# Recognition of a Bradyrhizobium DUF6894 protein by a nanobody

The target is a DUF6894 domain-containing protein from Bradyrhizobium, possibly represented here by a single domain. The binder is a 115-residue nanobody (VHH).

Target sequence: MPKFYFNICSGDRLNDRDELGQELPDRRAAWEVATRYAGDCLRDLDGDLQPDDDWRLEVQTEDGARVLQISIRASLG

Starting nanobody: QLQLVESGGGLVQAGGSMRLSCAASRNIRSYSLGWHRQAPGKQRELVAKIISGLANYADSVKGRFTISRDNTKNTVYLQMNSLKVEDTAVYYCAAIHMRTNDEYWGQGTQVTVSS

Modelled complex:
Amino acid sequence: MPKFYFNICSGDRLNDRDELGQELPDRRAAWEVATRYAGDCLRDLDGDLQPDDDWRLEVQTEDGARVLQISIRASLG
Amino acid sequence: QLQLVESGGGLVQAGGSMRLSCAASRNIRSYSLGWHRQAPGKQRELVAKIISGLANYADSVKGRFTISRDNTKNTVYLQMNSLKVEDTAVYYCAAIHMRTNDEYWGQGTQVTVSS
């Protein structure tokens, strides 16, 4: 099975490099994991997400190619 | 400011089981939590990591080790089953904040697996 790496970034910082990865059958499965993971992370940040901060979940394959990205940005109204 | 204290290490026979605990001084909900190990003369390696509900494992421990967390007790665990002599190492707990990347480490706990 191909391996996918789920990295967390904020602004210009790499907050968490996924050194271990996860074996998933295809990109569709990686997308499903990414959406659940991003939602769980947003919940667990529990107010620590700063306004105008650019929090991202970036998914890469083993060769380093970025295959999908989920971005969460908060702003005050 | 986040303090991490590992416990639960010791001597165990090969094939046995052991559970490590890492008590945090504050809420750990917003942290990536991991267990690393370092054997004598070797580089420290990441063995297991849990971020929110996603747990990942190094190939050398997959199927034998389980990382878990209890946010109400500010504690992360490493359940180690089917232990091998090669698992002998000092095990360190680490926490990295998901937004700020602030990084904290415990002092380590020794695990010794005898044949």
């Amino acid at each position: 099975m191909p391996k996918f790496y789920f990295n967390i970034c904020s602004g210009d910082r790499l907050n968490d490099r996924d050194e271990l990865g996860q074996e998933l059958p295809d990109r569709r499965a990686a997308w499903e994991v990414a959406t659940r993971y991003a939602g769980d992370c947003l919940r667990d940040l529990d107010g620590d997400l700063q306004p105008d901060d650019d929090w991202r979940l970036e998914v890469q394959t083993e060769d380093g190619a970025r295959v999908l990205q989920i971005s969460i940005r908060a702003s005050l109204g | 400011q986040l303090q991490l204290v590992e416990s639960g290490g010791g001597l165990v026979q090969a094939g046995g089981s052991m559970r490590l605990s890492c008590a945090a001084s504050r809420n750990i909900r917003s942290y990536s939590l991991g267990w690393h190990r370092q054997a004598p003369g070797k580089q420290r390696e990441l063995v297991a990591k849990i971020i929110s509900g996603l747990a990942n494992y190094a190939d050398s421990v997959k199927g034998r080790f389980t990382i878990s967390r209890d946010n109400t007790k500010n504690t992360v665990y490493l359940q180690m089953n089917s232990l091998k002599v090669e698992d002998t190492a000092v095990y360190y707990c680490a926490a990295i904040h998901m937004r700020t990347n602030d990084e904290y480490w415990g002092q380590g706990t020794q695990v010794t697996v005898s044949s």

The site spans helix, strand and loop, and is rich in acidic residues. Its helical part presents Y37, D40, C41, D44 and L45, followed by a loop bearing D46 and D48. Strands contribute F6, I8, R13, N15 and D16, and another loop runs from R17 to E23.

Residues are numbered sequentially along each chain, without an antibody numbering scheme. All mutations are in the nanobody, and each mutant is built from and compared with the incumbent, the best design so far. Nothing here is measured: structures and binding effects alike are computational predictions.

## 1. R29Y/S32R

The CDR1 double mutant R29Y/S32R ranks worse than the starting design. In the incumbent, R29 rests against target D44 and S32 hydrogen-bonds to target D16. The mutant cannot be placed reliably on the target, so its contacts are unknown, and neither mutation can be singled out.

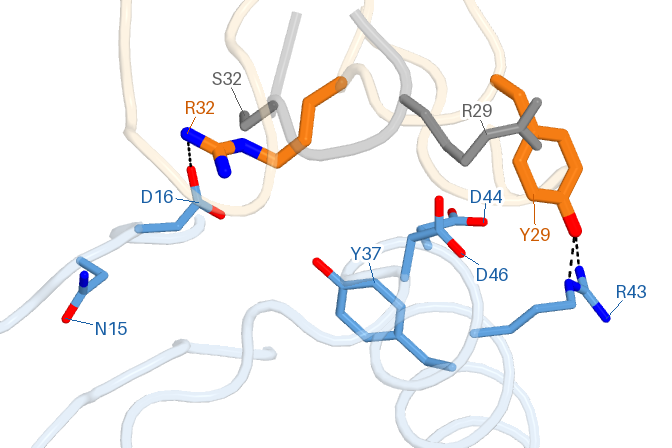
R29Y/S32R near target D16 and D44, with old side chains in gray, new ones in orange and target residues in blue. Only one of the repeated predictions is pictured each time, with dashes for its possible hydrogen bonds; the description keeps to bonds found in a majority of the models.

## 2. T100S

T100S, in CDR3, is predicted to be neutral. Threonine only grazes target R13 and N15, and serine just reaches N15. Although nanobody K49 and R99 lose some packing, the missing methyl group appears to matter little. The incumbent keeps T100.

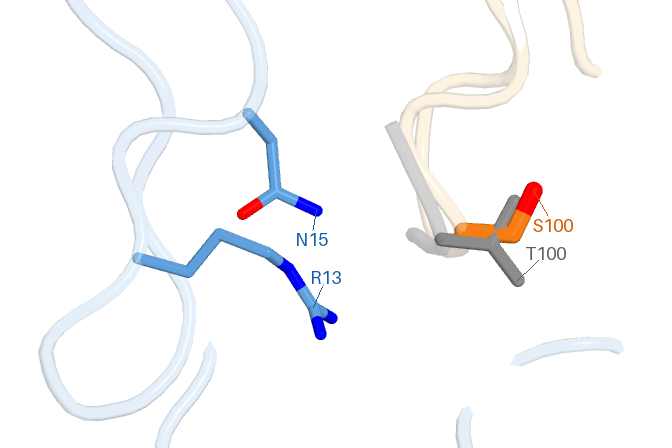
T100S beside target R13 and N15.

## 3. R29L/S52Y

R29L/S52Y scores far below the incumbent. Both original residues meet target D44: R29 lies against it, while S52, in CDR2, hydrogen-bonds to it and touches D40. Losing a positive charge and adding bulk beside this acidic helix could both be costly, but there is no dependable model of the mutant complex.

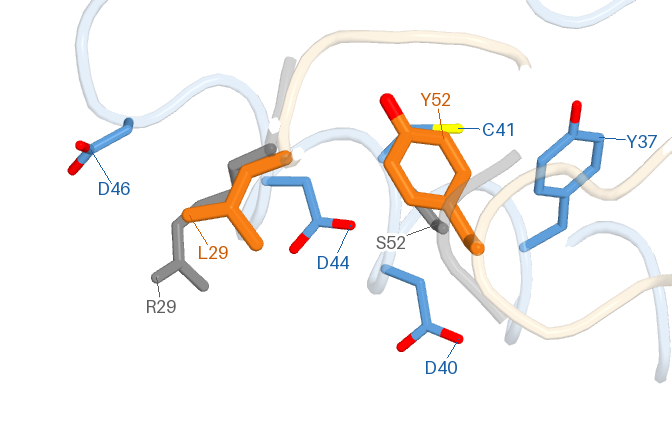
R29L/S52Y with target Y37, D40, D44 and D46.

## 4. S52Y

On its own, S52Y is predicted to weaken binding. The binding geometry is again uncertain, though a plausible inference is that tyrosine cannot fit where serine meets target D40 and D44. The penalty is smaller than for R29L/S52Y, suggesting that R29L adds a cost in that pair.

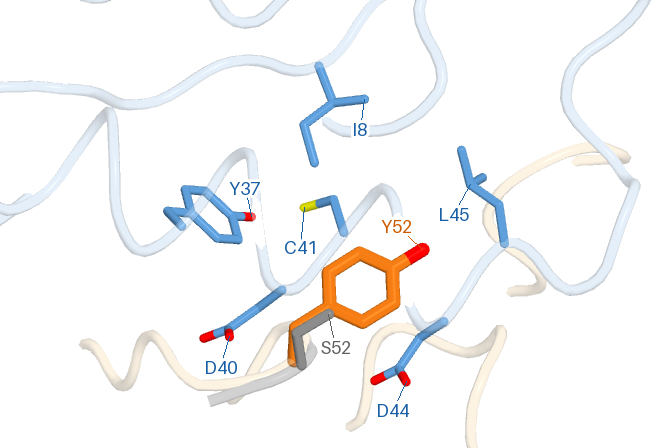
S52Y with target Y37, D40, C41 and D44.

## 5. N56S

N56S, in CDR2, ranks far better and becomes the incumbent. Both asparagine and serine lie against target L20, so the differences arise nearby. Nanobody L54 now touches target Q22, the A55 backbone hydrogen-bonds to Q22, and K49 forms a salt bridge with target E19, while nanobody S30, K49 and I51 give up some other contacts. The shorter side chain may let CDR2 settle closer to the target loop.

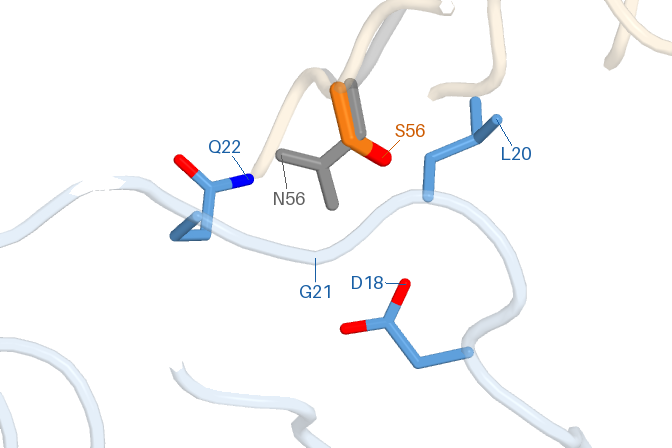
N56S beside target D18, L20, G21 and Q22.

## 6. A55I/N101G

A55I/N101G is predicted to strengthen binding, and both mutations are carried forward. Position 55 keeps its backbone hydrogen bond to target Q22. In CDR3, glycine gives up the asparagine's hydrogen bond to the target L14 backbone and most of its contact with N15.

Elsewhere, nanobody S32 and H97 gain hydrogen bonds to target D16 and D48, respectively, while the K49 salt bridge to target E19 is among the losses. The benefit cannot be assigned to either mutation alone.

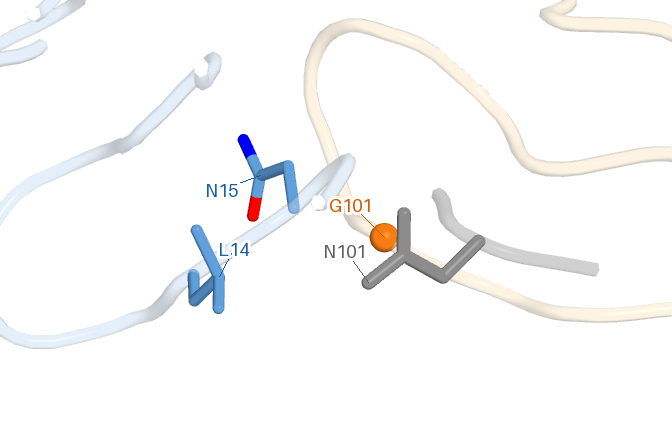
N101G beside target L14 and N15.

## 7. I51T

The CDR2 mutant I51T scores above the incumbent and replaces it. Threonine preserves the isoleucine's contact with target Y37, and nanobody M98 gains packing against target I8 and D44. A more polar residue may be better suited to this spot near the acidic target D16.

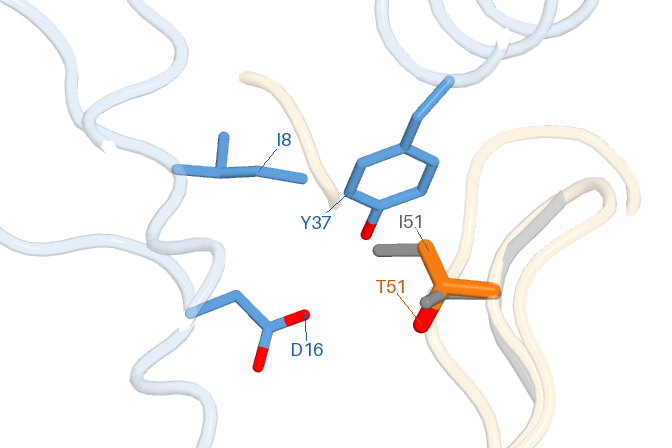
I51T among target I8, D16 and Y37.

## 8. R29K

R29K ranks level with the incumbent and is not retained. Arginine lies against target D44 and D46 and forms salt bridges with both, whereas lysine keeps only the packing on D44. These particular salt bridges seem dispensable, at least while the positive charge remains.

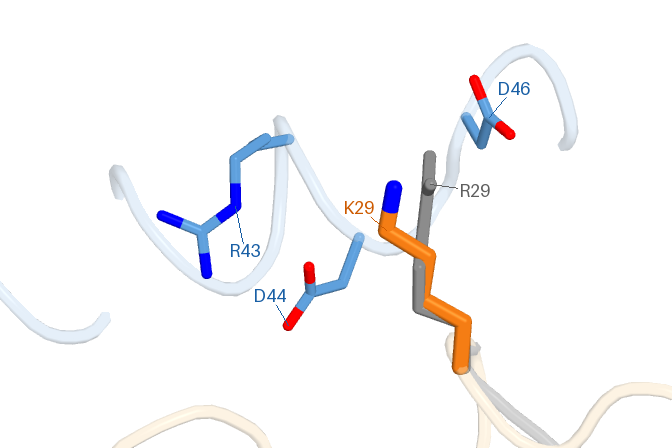
R29K near target R43, D44 and D46.

## 9. S52H

S52H is predicted to be deleterious. Like serine, histidine touches target D40 and hydrogen-bonds to D44, and it adds packing against C41 and D44. Since the hydrogen bond survives, the likelier problem is size, as with tyrosine: added contact need not mean a better fit.

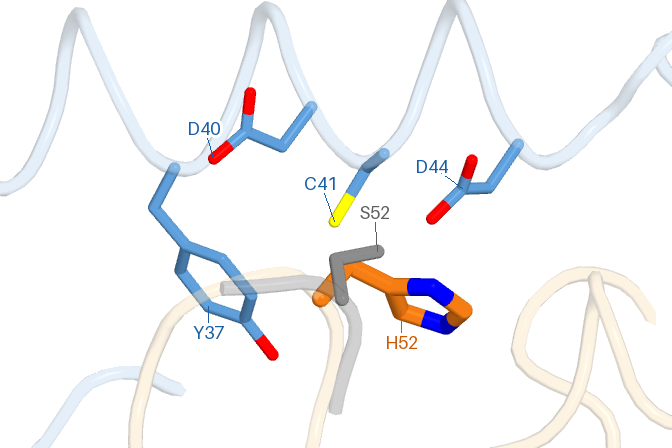
S52H with target Y37, D40, C41 and D44.

## 10. R99K

R99K, in CDR3, scores about the same as the incumbent, which stands. Lysine trades the arginine's contacts with target D48, L49 and Q50 for a salt bridge to D53. The residue's backbone hydrogen bonds to target S10 and N15 persist, and may matter more than where the side chain points.

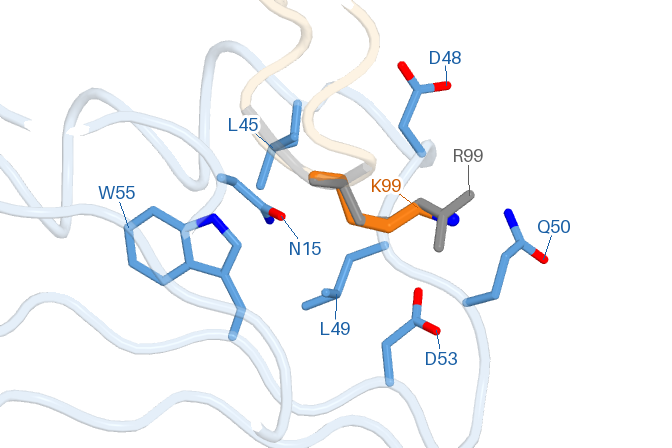
R99K with target N15, D48, L49, Q50 and D53.

## 11. H97N

The CDR3 mutation H97N is predicted to leave binding essentially unchanged, and is not kept. Histidine leans on target D48 and hydrogen-bonds to it, while asparagine merely brushes N15. New contacts, including nanobody R99 with target D48 and I96 with target D16, may compensate.

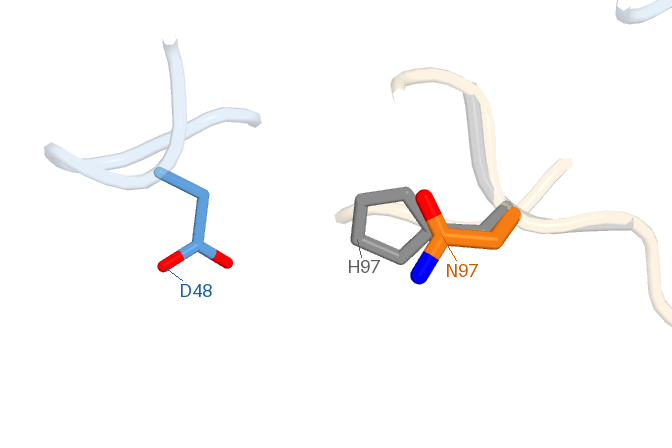
H97N beside target D48.

## 12. T51R

T51R ranks alongside the incumbent, so threonine stays. Arginine retains contact with target Y37, forms salt bridges with D16 and D18, and hydrogen-bonds to the backbone of F6 and D16. The cost of stripping water from these charges may cancel the gain, as may the lost contact between nanobody L54 and target Q22.

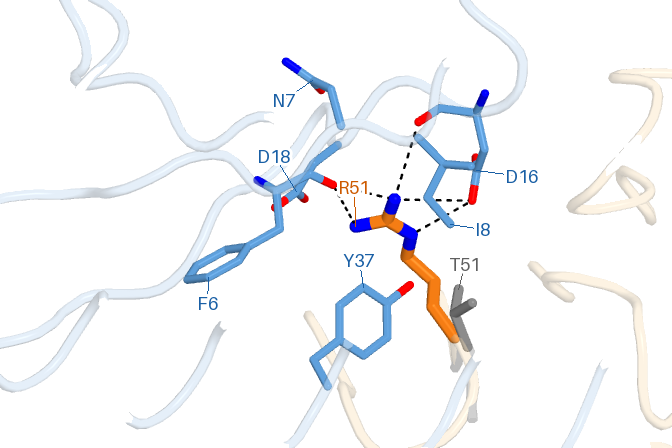
T51R among target F6, D16, D18 and Y37.

## 13. S32R/L54I

S32R/L54I is predicted to weaken binding greatly. Arginine replaces the serine's hydrogen bond to target D16 with a salt bridge, while nanobody K49 loses its bond to the target R17 backbone and pairs with D18. At position 54, leucine touches target F6, Q22 and Y37, but isoleucine reaches only Y37. Either the rearranged polar network or the reduced packing could be responsible.

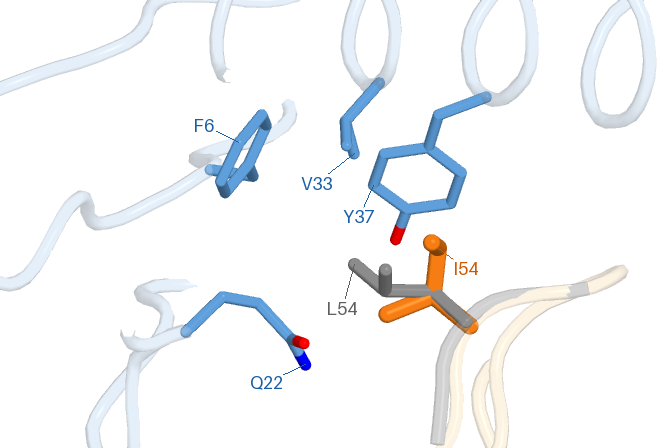
L54I among target F6, Q22, V33 and Y37.

## 14. S52R

S52R ranks far worse than the incumbent. Arginine exchanges the hydrogen bond to target D44 for a salt bridge, but brings its charge close to target R43. Nanobody M98 also loses its packing against target D44 and L45, and H97 its hydrogen bond to target D48. Bulk is again the probable cause, perhaps compounded by repulsion.

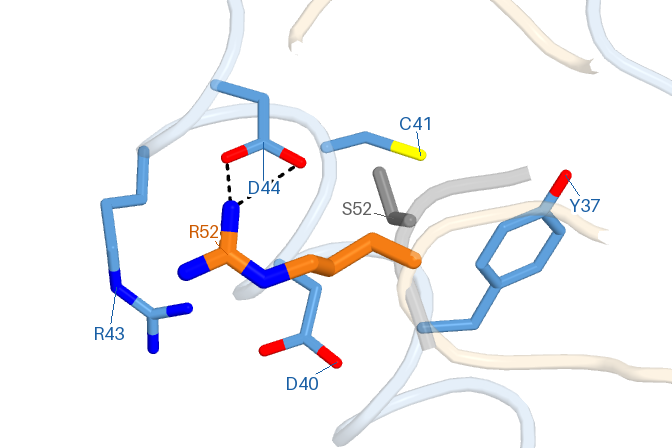
S52R with target D40, R43 and D44.

## 15. T51W/S56T

T51W/S56T is predicted to be strongly deleterious. Tryptophan extends the contact with target Y37 to D16 and D18, hydrogen-bonding to D16 and Y37, but nanobody K49 loses its bond to the target R17 backbone. T56 stays against target L20 without the serine's hydrogen bond to Q22. Crowding at either position is plausible, and the pair does not distinguish them.

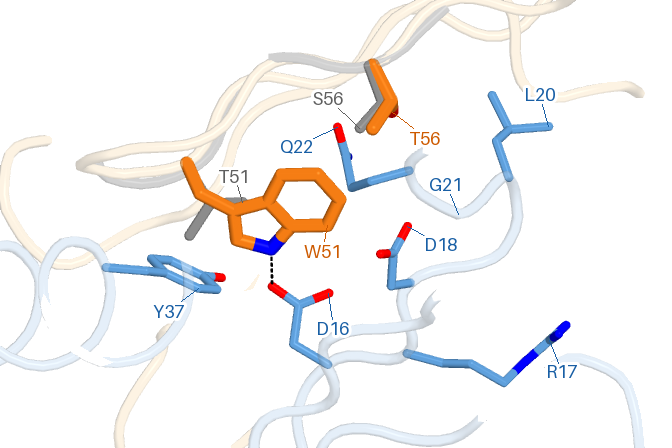
T51W/S56T with target D16, D18, L20, Q22 and Y37.

## 16. G101R

G101R scores below the incumbent. Glycine hardly meets target N15, whereas arginine lies along R13 and N15 and hydrogen-bonds to the L14 backbone. Its charge now sits beside that of target R13, and nanobody M98 and R99 lose backbone hydrogen bonds to target W55 and S10, respectively. Repulsion and bulk may both disturb the seating of CDR3.

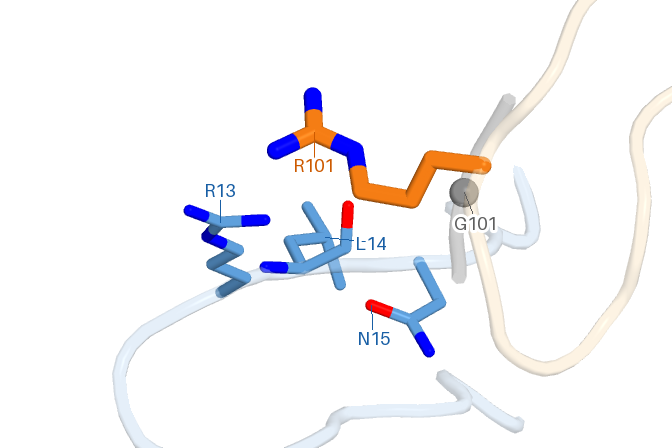
G101R beside target R13, L14 and N15.

## 17. S56V

S56V is predicted to weaken binding. Valine still touches target L20 but has no hydroxyl to bond with Q22, and nanobody L54 and I55 lose their contacts with Q22 as well. Taken with asparagine and threonine, this suggests that the position suits a side chain that is polar, very small and unbranched.

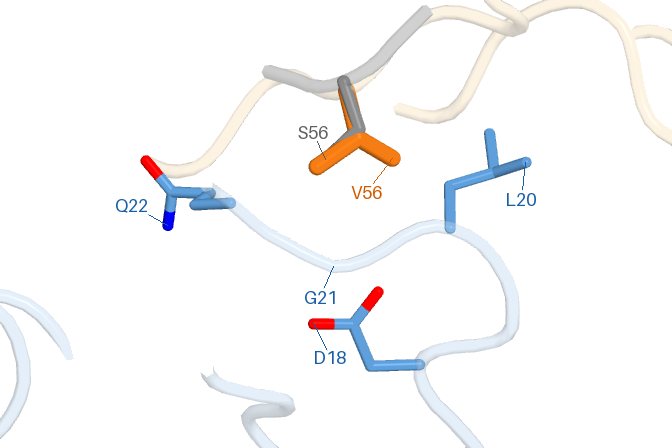
S56V beside target D18, L20, G21 and Q22.

## 18. R99L

R99L is predicted to be neutral, leaving the incumbent in place. Leucine rests against target D48 and L49, giving up the Q50 contact and the hydrogen bonds to D48 and S10. As with lysine, the backbone bond to target N15 survives. A positive charge thus appears unnecessary here.

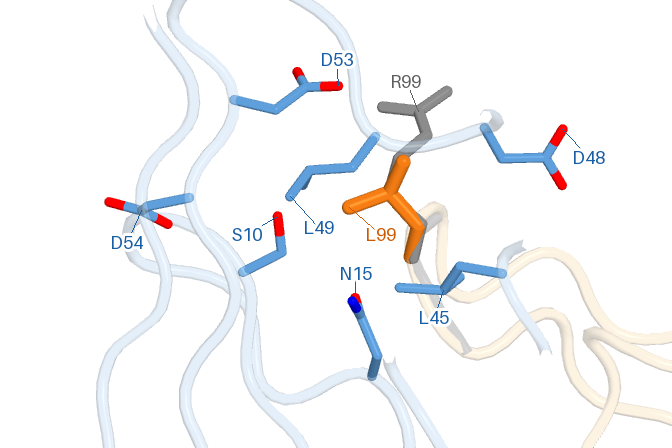
R99L with target S10, N15, D48 and L49.

## 19. S32K

S32K scores far below the incumbent. In place of the serine's hydrogen bond to target D16, lysine forms salt bridges with D16 and E19. As in S32R/L54I, nanobody K49 pairs with target D18 and releases the R17 backbone. A long cation at position 32 seems to disrupt an existing polar arrangement, despite complementing the target's charge.

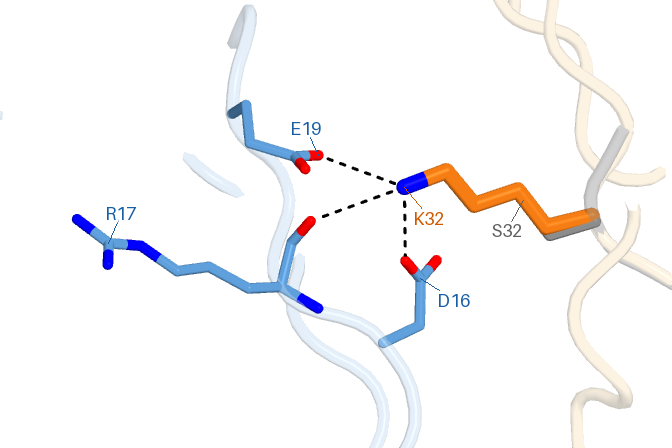
S32K beside target D16, R17 and E19.

## What the target asks of a binder

The best design overall is mutant 7, which carries I51T/A55I/N56S/N101G. It ranks far better than the start, and its interface is modelled with confidence.

Final nanobody: QLQLVESGGGLVQAGGSMRLSCAASRNIRSYSLGWHRQAPGKQRELVAKITSGLISYADSVKGRFTISRDNTKNTVYLQMNSLKVEDTAVYYCAAIHMRTGDEYWGQGTQVTVSS

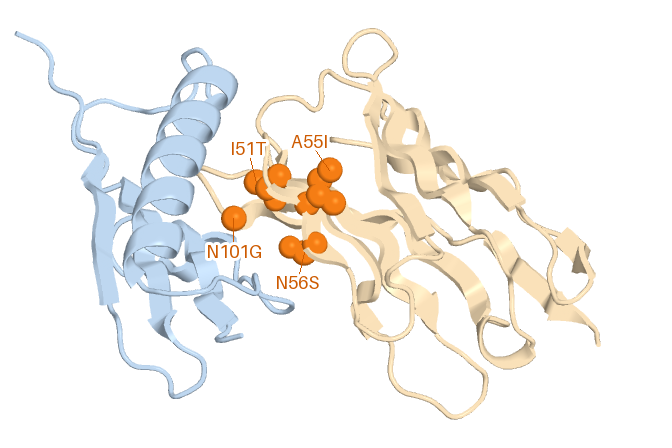
The final complex, with the target in pale blue, the nanobody in pale orange and the side chains that differ from the start as orange spheres.

The predictions favor serine at nanobody positions 32, 52 and 56, where it hydrogen-bonds to target D16, D44 and Q22, respectively. Every mutant that enlarges one of these serines ranks worse. At position 51, against target Y37, threonine is preferred to isoleucine and arginine is tolerated. I55 and G101 are favored as a pair.

In the modelled complex, hydrophobic contact comes from nanobody L54 against target F6 and Y37, and from M98 against target I8, C41 and L45. Nanobody K49 engages target D16 and the R17 backbone, while the CDR3 backbone bonds to the target's strands. These roles are inferred from structure and are not individually tested. There is more latitude at position 29, which accepts lysine, at 97, which accepts asparagine, and at 99, which accepts lysine or leucine.

The predictions disfavor bulk at position 52, long cations at 32, valine or asparagine at 56, and arginine at 101 beside target R13. Although the site is acidic, no mutant that adds positive charge ranks better. What the predictions favor is a close fit, with small polar side chains that leave the surrounding hydrogen bonds intact.